# Changing a Helical Minibinder Against NapD

A single tyrosine gives this site its character. It lies on a strand of the target, and in the starting design side chains from all three helices of the binder met it. The target is NapD from Caldithrix abyssi, a member of a family of small chaperones that help nitrate reductase mature. The binder is a minibinder of 94 residues.

Target sequence: MAIAGVAILTKKEEVQKVYQRLEQLPEITTYGIHEGHYIVAVIETTPQTNLKAYLEEVQNNDPAILGIYPAYVNFEDEVSEIEIDQKDA

Starting binder sequence: SRAALRRALRAVRIGARQFERVINETEAKVNELEGRISPRKVRSYRRSVQNLRDSLENMMRLAENPELSASIVALLFEIAVEPSRRYLARVEAQ

That tyrosine is target Tyr72. Binder Phe19, Leu52, Ser55, Met59 and Ala80 all packed against it. Around it the target offered a greasy strand surface, including Ile3, Val6, Val40, Val42 and Ala71, and acidic residues: Glu35, Glu44 and Glu76. Binder helices 2 and 3 supplied most of the contacts, joined by a loop that reached target Tyr38 and Tyr69.

Both the structures and the verdicts on binding here come from computer prediction, not from experiment. Each mutant below was compared with the best design so far, which at first was the starting design.

## Lys41→Trp

Lys41, on binder helix 2, only grazed target Val79. The change put a large aromatic side chain there. The interaction between the target and this mutant was predicted to be essentially unaffected, so the starting design remained the best so far. Trp41 packed against Val79, but binder Ile79 lost its contact with target Val42, and binder Arg86 lost its salt bridge with target Glu44. The new aromatic contact may simply have been offset by those losses.

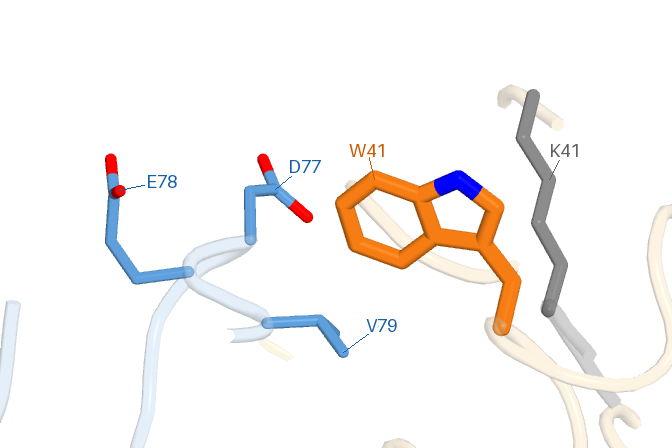
Close-up of Lys41→Trp near target Asp77, Glu78 and Val79, with the old side chain in gray, the new one in orange and the target's residues in blue. Only one of the repeated predictions is pictured each time, with dashes for its possible hydrogen bonds; some don't hold up in repeat predictions, and the text doesn't count them.

## Glu67→Phe

Glu67 sat in the loop between helices 2 and 3. Its backbone hydrogen-bonded to target Tyr38, and its side chain hydrogen-bonded to target Tyr69. Assuming the binder acquired Phe67, the complex was predicted to be about as stable as before, and the change was not carried forward. The backbone bond to Tyr38 survived, as it can with a different side chain, while the bond to Tyr69 was lost. The side-chain bond was probably not critical in this setting.

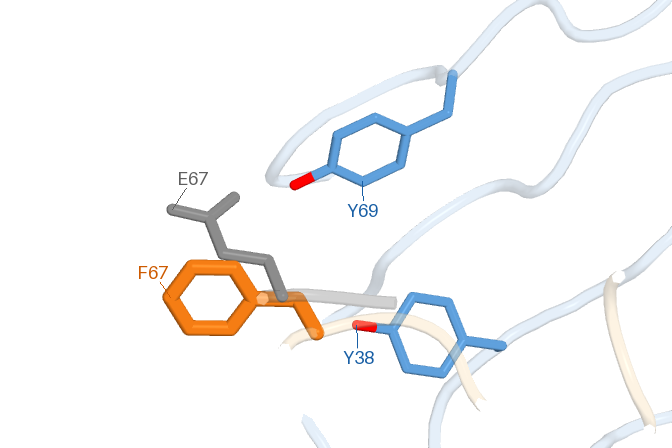
Close-up of Glu67→Phe beside target Tyr38 and Tyr69.

## Ser55→Phe

Ser55, in the middle of helix 2, packed against target Tyr72, and its side chain hydrogen-bonded to the backbone of target Val73. For the Phe55 variant, predicted affinity decreased relative to the best design so far, which stayed in place. The model did not settle on a reliable placement for the mutant, so no new contacts can be read from it. Phenylalanine is much bulkier than serine and cannot form the side-chain hydrogen bond, and either difference could have contributed.

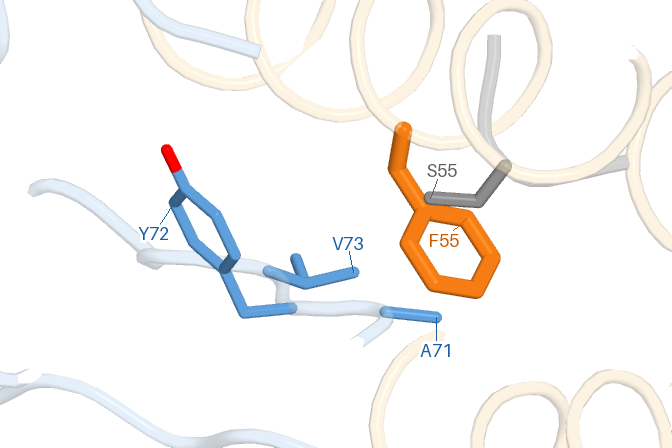
Close-up of Ser55→Phe at target Ala71, Tyr72 and Val73.

## Asn51→Glu

Asn51, one turn earlier on helix 2, made only marginal contact with target Val73 and Phe75. The Glu51 mutant's engagement with the target was predicted to fade, and the best design so far was kept. Again the predicted placement was too uncertain to interpret. Glutamate is longer than asparagine and negatively charged, which may have suited this spot poorly, but the contacts cannot confirm it.

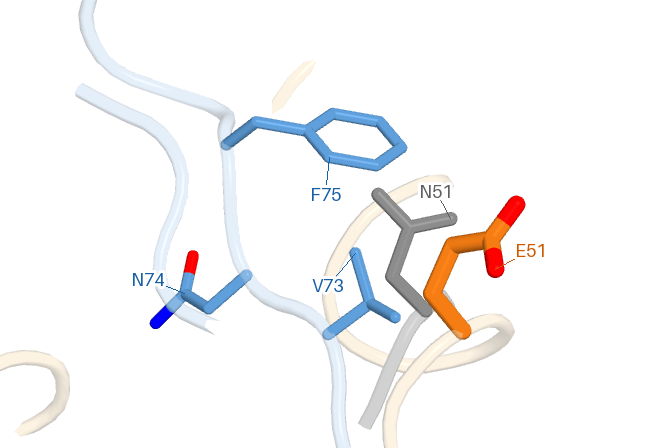
Close-up of Asn51→Glu near target Val73, Asn74 and Phe75.

## Asn58→Ala

The side chain of Asn58, on helix 2, hydrogen-bonded to the target's backbone at Pro70 and Ala71. Carrying Ala58, the binder was probably a weaker one than the best design so far, by prediction, and the change was dropped. No dependable placement emerged. Alanine has no polar group with which to replace those hydrogen bonds, and their loss is the likeliest reason.

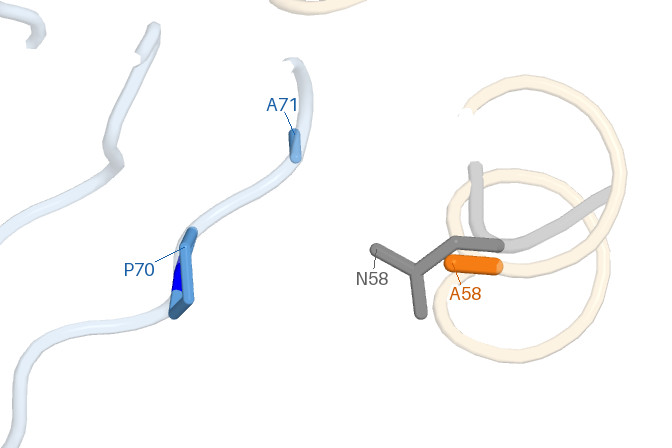
Close-up of Asn58→Ala at target Pro70 and Ala71.

## Ala80→Val

Ala80, on helix 3, packed against target Tyr72. The change added a little greasy bulk. The interaction with the target was predicted to benefit, and Val80 was carried forward in a new best design. Val80 still packed on Tyr72, and binder Leu76 gained a contact with target Ala7, although Asn58 lost its hydrogen bond to the backbone of Ala71. The likely gain was extra hydrophobic surface against the target.

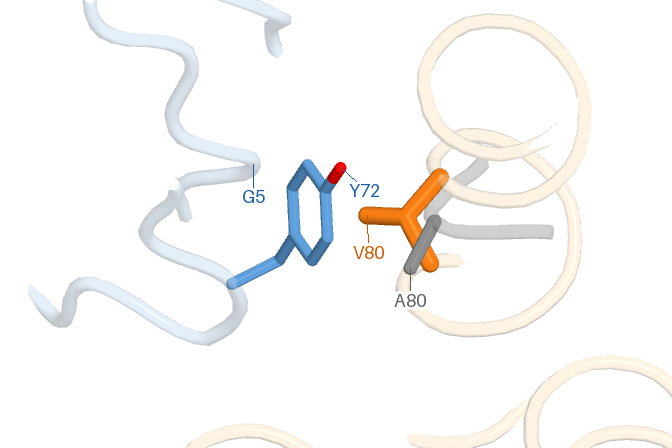
Close-up of Ala80→Val near target Gly5 and Tyr72.

## Leu75→Ile with Pro83→Phe

Two changes on helix 3 came together. Leu75 packed on target His34 and Val40, and Pro83 packed on target Ile3. Assuming the binder acquired both, the complex was predicted to be far more stable, and both were carried forward alongside Val80.

Ile75 kept the contacts of the old leucine. Phe83 reached further than proline had, packing on target Ile3, Val42, Val73 and Phe75, and Val80 now also touched Ala71. Some contacts were lost: Leu68 with Tyr38, Leu76 with Ala7, and Ile79 with Tyr31. The broad hydrophobic reach of Phe83 is an attractive explanation, but the pair was never separated, so neither change can claim the credit.

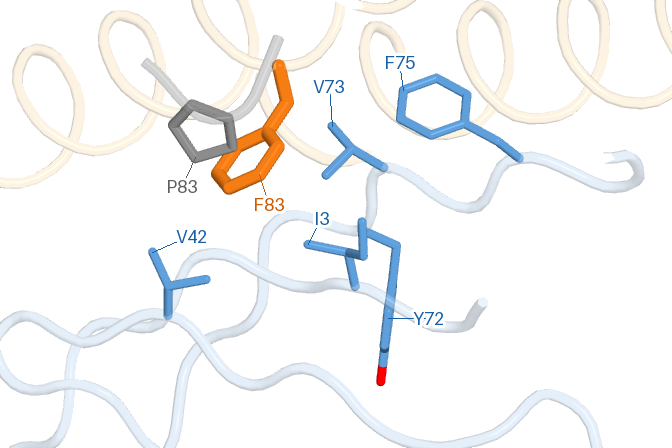
Close-up of Pro83→Phe among target Ile3, Val42, Tyr72, Val73 and Phe75.

## Val80→Ala

This change restored the starting residue at position 80, now with Ile75 and Phe83 present. Val80 had been packing on target Ala71 and Val73. For the Ala80 variant, predicted affinity increased relative to the best design so far, and the change was carried forward.

The whole pose shifted. Ala80 packed on Tyr72, as did Phe19 once more. Ser48 exchanged its contacts with Phe75 and Glu76 for a hydrogen bond to Asn74, Asn51 packed on Asn74, and Arg47 let go of Glu76. With Phe83 nearby, a smaller residue at position 80 may have let the helices settle more comfortably. The value of bulk here evidently depended on the surroundings.

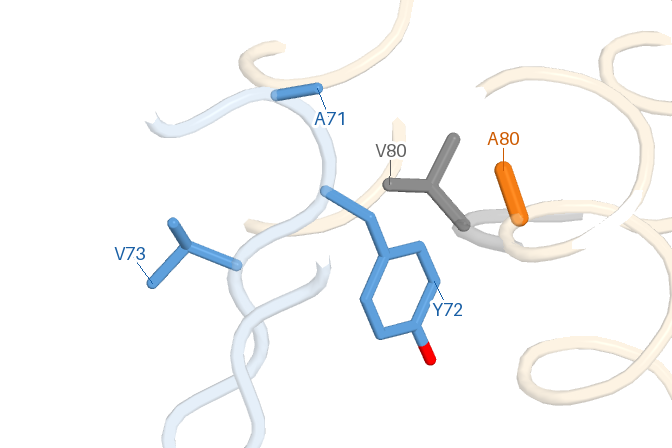
Close-up of Val80→Ala at target Ala71, Tyr72 and Val73.

## Leu52→Arg

Leu52, on helix 2, packed on target Tyr72 and Asn74. The Arg52 mutant's engagement with the target was predicted to fade severely, and the best design so far stood. Yet Arg52 looked busy: it hydrogen-bonded to Tyr72 and Asn74, packed on Asn74 and formed a salt bridge with target Glu76. Meanwhile, Ser48 lost its bond to Asn74, and Asn51 lost its contacts with Asn74 and the backbone of Phe75. The long, charged side chain may have disturbed its neighbors more than its own contacts repaid.

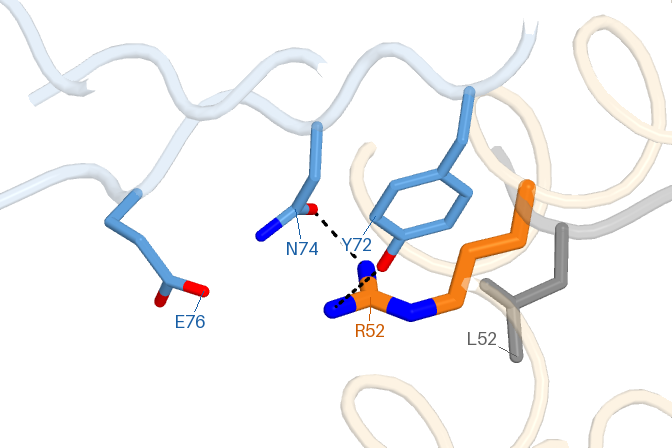
Close-up of Leu52→Arg near target Tyr72, Asn74 and Glu76.

## Glu67→Met with Ala80→Gly

In the best design so far, the side chain of Glu67 both hydrogen-bonded to and packed on target Tyr69, while its backbone bonded to Tyr38. Ala80 packed on Tyr72. Carrying both changes, the binder was probably a much weaker one, by prediction, and neither was kept. Met67 retained only the backbone bond to Tyr38, and Gly80 scarcely met Tyr72. Glycine has no side chain to pack and loosens helices, which may have mattered, but the pair leaves the blame undivided.

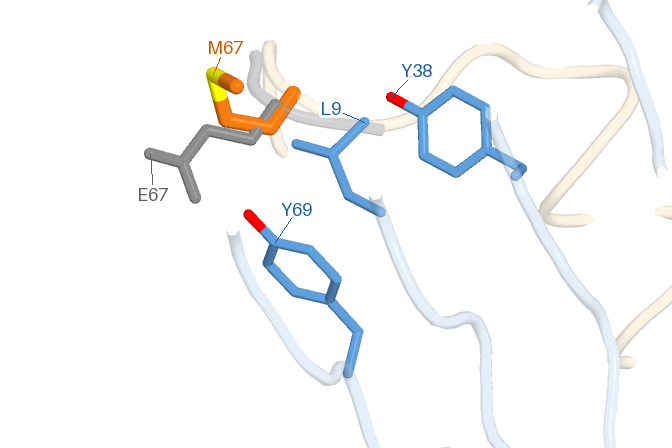
Close-up of Glu67→Met near target Leu9, Tyr38 and Tyr69.

## Leu76→Asn with Tyr87→Thr

Both residues lay on helix 3. Leu76 packed on target Val6, Ala7 and Ala71, and Tyr87 packed on target Glu76. The interaction between the target and this double mutant was predicted to suffer badly, so both changes were set aside. Asn76 kept only Ala71, Thr87 had just a faint contact with Asn74, and Ile72 lost Glu35. A polar side chain probably fits poorly against Val6 and the alanines, though the two changes cannot be told apart here.

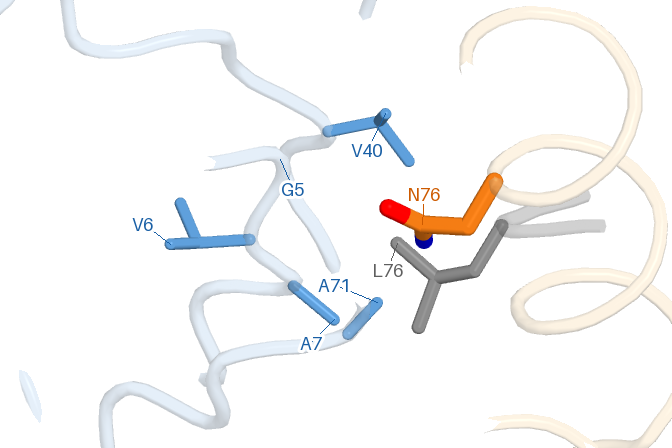
Close-up of Leu76→Asn among target Gly5, Val6, Ala7, Val40 and Ala71.

## Leu76→Ala

This mutant changed position 76 alone, removing most of the side chain that packed on target Val6, Ala7 and Ala71. Assuming the binder acquired Ala76, the complex was predicted to be far less stable, and the leucine stayed. The model gave no trustworthy placement to examine. Alanine is hydrophobic but small, so the likely problem was lost packing volume.

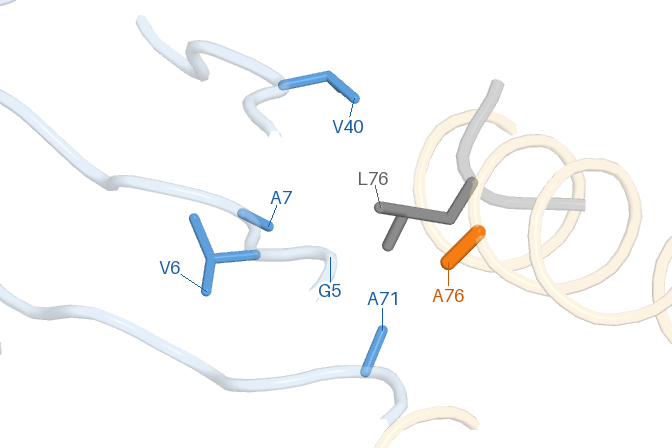
Close-up of Leu76→Ala among target Gly5, Val6, Ala7, Val40 and Ala71.

## Glu67→Ile with Tyr87→Ile

Glu67 contacted target Tyr38 and Tyr69 as before, and Tyr87 packed on Glu76. For the variant with isoleucine at both positions, predicted affinity decreased greatly relative to the best design so far, and neither change was kept. Ile67 retained the backbone bond to Tyr38 and packed on Tyr69, but its side-chain hydrogen bond was gone. Ile87 merely brushed Asn74. Elsewhere Leu68 gained Ala7, while Phe19 and Leu52 lost Tyr72 and Asn51 lost its bond to the backbone of Phe75. Weakened packing around Tyr72 may explain the decline, but not which change caused it.

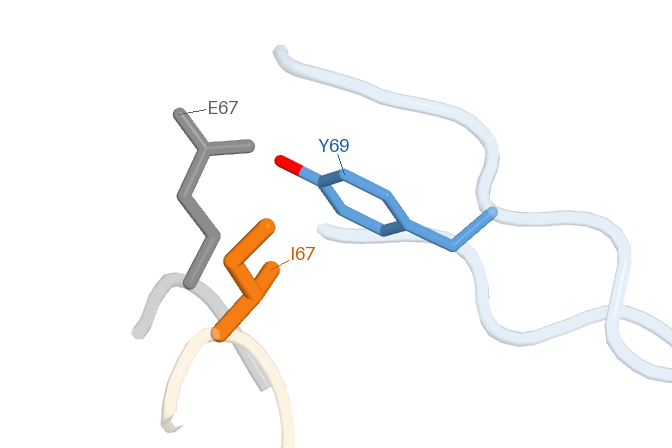
Close-up of Glu67→Ile beside target Tyr69.

## Leu52→Glu

Position 52 was changed again, this time to a negatively charged residue in place of the leucine on Tyr72 and Asn74. The Glu52 mutant's engagement with the target was predicted to remain about steady, and the leucine was retained. Glu52 hydrogen-bonded to Tyr72 and packed on it, but gave up Asn74. Keeping the tyrosine contact without the neighboring losses seen with Arg52 may be why this change was tolerated.

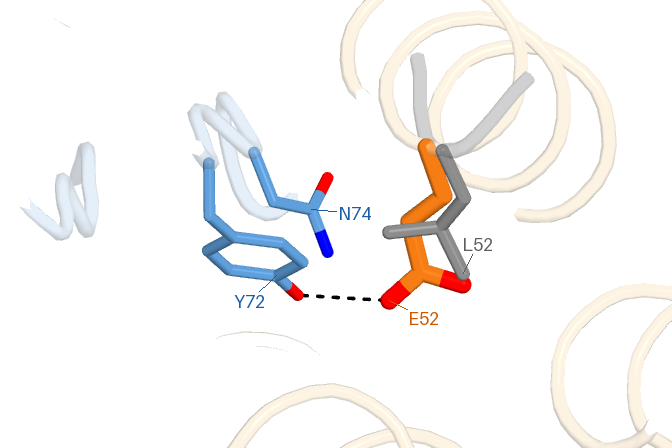
Close-up of Leu52→Glu at target Tyr72 and Asn74.

## Arg40→Met with Ile75→Gln

Arg40, on helix 2, barely met target Val79, while Ile75 packed on His34 and Val40. Carrying both changes, the binder was probably no different from the best design so far, by prediction, and neither was adopted.

Met40 packed on Val79 and Ile84. Gln75 packed on Tyr31, His34 and Val40, and its side chain hydrogen-bonded to His34 and to the backbone of Tyr31. Ser71 also bonded to His34, Leu76 reached Val40, and Arg86 formed a salt bridge with Glu44. Against this, Glu67 and Leu68 lost their contacts with Tyr69. Gains and losses may have balanced.

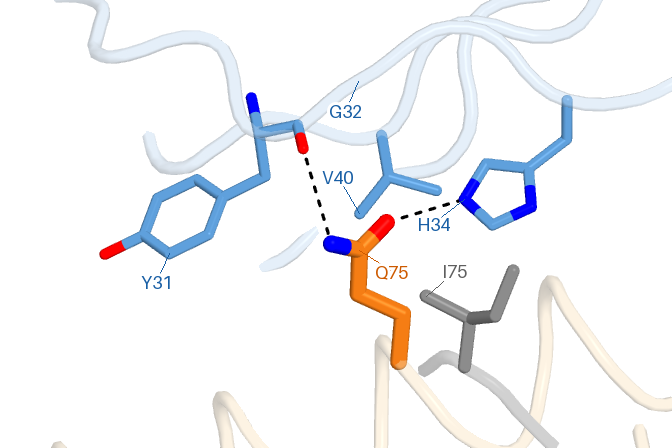
Close-up of Ile75→Gln near target Tyr31, Gly32, His34 and Val40.

## Thr26→Ile

Thr26, on helix 1, had no lasting contact with the target. The interaction was predicted to be essentially unaffected by the change, and the threonine stayed. Ile26 made no lasting contact either, which fits a position away from the interface.

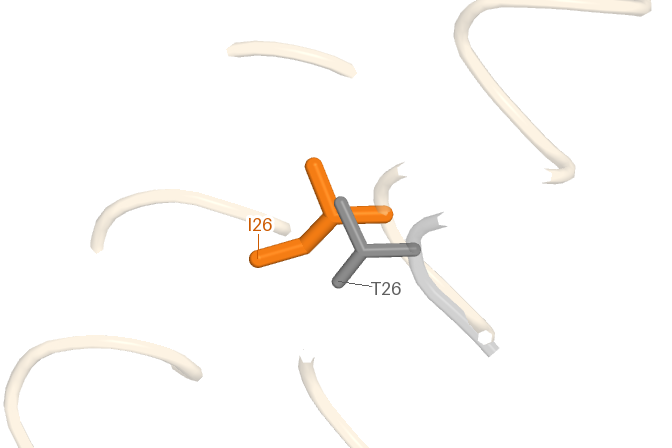
Close-up of Thr26→Ile, with no target residue close enough to be drawn.

## Asn58→Asp

Here Asn58, whose side chain bonded to the backbone of target Pro70 and Ala71, was replaced by a residue of similar size but negative charge. Assuming the binder acquired Asp58, the complex was predicted to be far less stable, and the asparagine was kept. Asp58 held no lasting contact with the target, and Leu76 lost Ala7. Similar size was evidently not enough, and the added charge probably suited this stretch of backbone poorly.

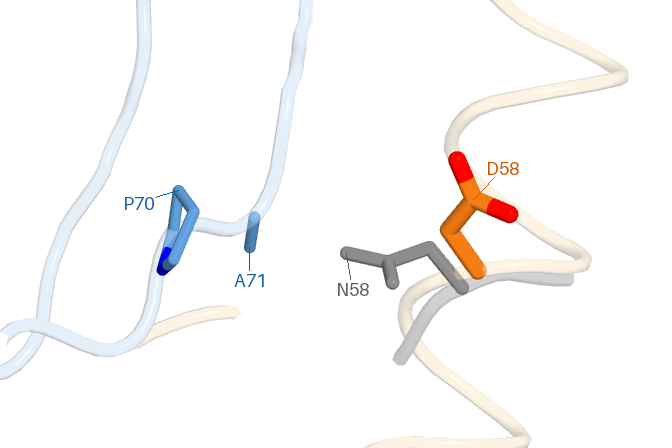
Close-up of Asn58→Asp at target Pro70 and Ala71.

## Tyr87→Lys

Tyr87 packed on target Glu76, and this time it was changed alone. For the Lys87 variant, predicted affinity decreased relative to the best design so far, which was left as it was. Lys87 did form a salt bridge with Glu76. Opposite charges alone apparently did not make up for the lost aromatic surface.

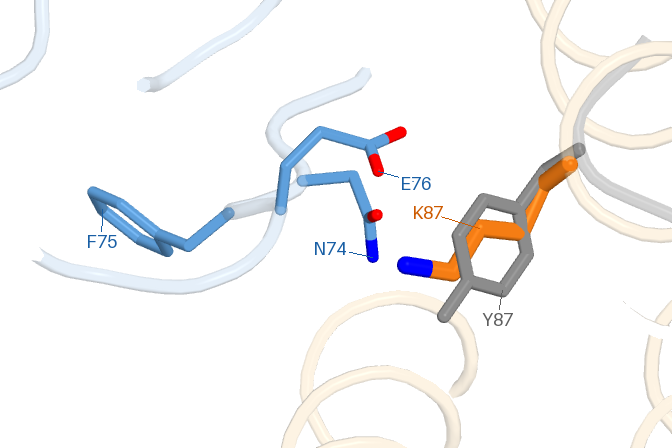
Close-up of Tyr87→Lys near target Asn74, Phe75 and Glu76.

## Ile72→Lys

Ile72, near the start of helix 3, packed on target His34, Glu35 and Tyr38. The Lys72 mutant's engagement with the target was predicted to fade severely, and the isoleucine stayed. No reliable placement was found, so a salt bridge with Glu35, plausible on paper, cannot be claimed. Putting a charge where a greasy side chain had packed is the likely fault.

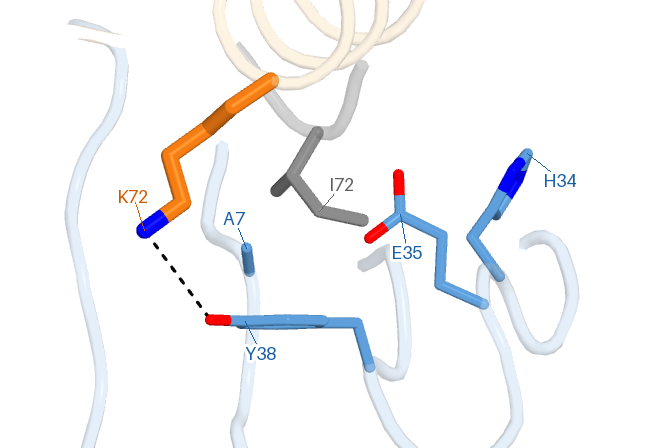
Close-up of Ile72→Lys near target Ala7, His34, Glu35 and Tyr38.

## The final design

The overall best was the design reached with Val80→Ala. It differed from the start only by Leu75→Ile and Pro83→Phe, since position 80 had returned to alanine. It was predicted to bind far better than the starting design.

Final binder sequence: SRAALRRALRAVRIGARQFERVINETEAKVNELEGRISPRKVRSYRRSVQNLRDSLENMMRLAENPELSASIVAILFEIAVEFSRRYLARVEAQ

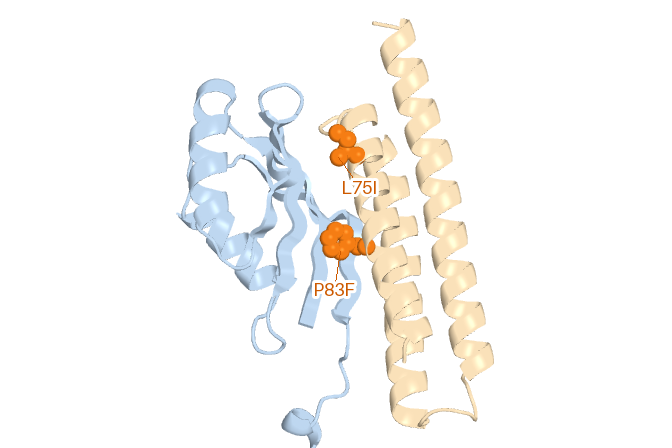
The whole final complex, with the target in pale blue, the binder in pale orange and the side chains that differ from the start as orange spheres.

## What this target wants from a binder

The predictions favor a hydrophobic face on helix 3. Position 76 needs leucine's bulk against Val6, Ala7 and Ala71: alanine alone was costly, and asparagine failed in a pair. Position 72 favors a greasy residue over lysine beside His34 and Tyr38. Phenylalanine at position 83 is promising against Ile3 and Val42, but it arrived with Ile75, so its own share is unknown. Position 75 seems flexible, since glutamine was tolerated there, though only alongside another change.

Position 80 calls for a small hydrophobic residue matched to its surroundings: valine helped beside Pro83, and alanine was better once Phe83 and Ile75 were in place.

On helix 2, the predictions favor precise polar contacts with the target's backbone. Asn58 should stay, as both alanine and aspartate weakened the predicted binding. Ser55 should stay small and polar, judging by the one bulky replacement tried. Position 52 accepted glutamate but not arginine, so contact with Tyr72 seems to matter more there than greasiness alone.

Salt bridges with Glu76 deserve caution. Arg52 and Lys87 each formed one, and both mutants were still predicted to be weaker. At position 87 the tyrosine is the safer choice. At position 67, phenylalanine was tolerated in the starting design, while methionine and isoleucine appeared only in failing pairs, so that position remains unsettled. Finally, changes at the edge or outside the interface, such as those at positions 41 and 26, offered little.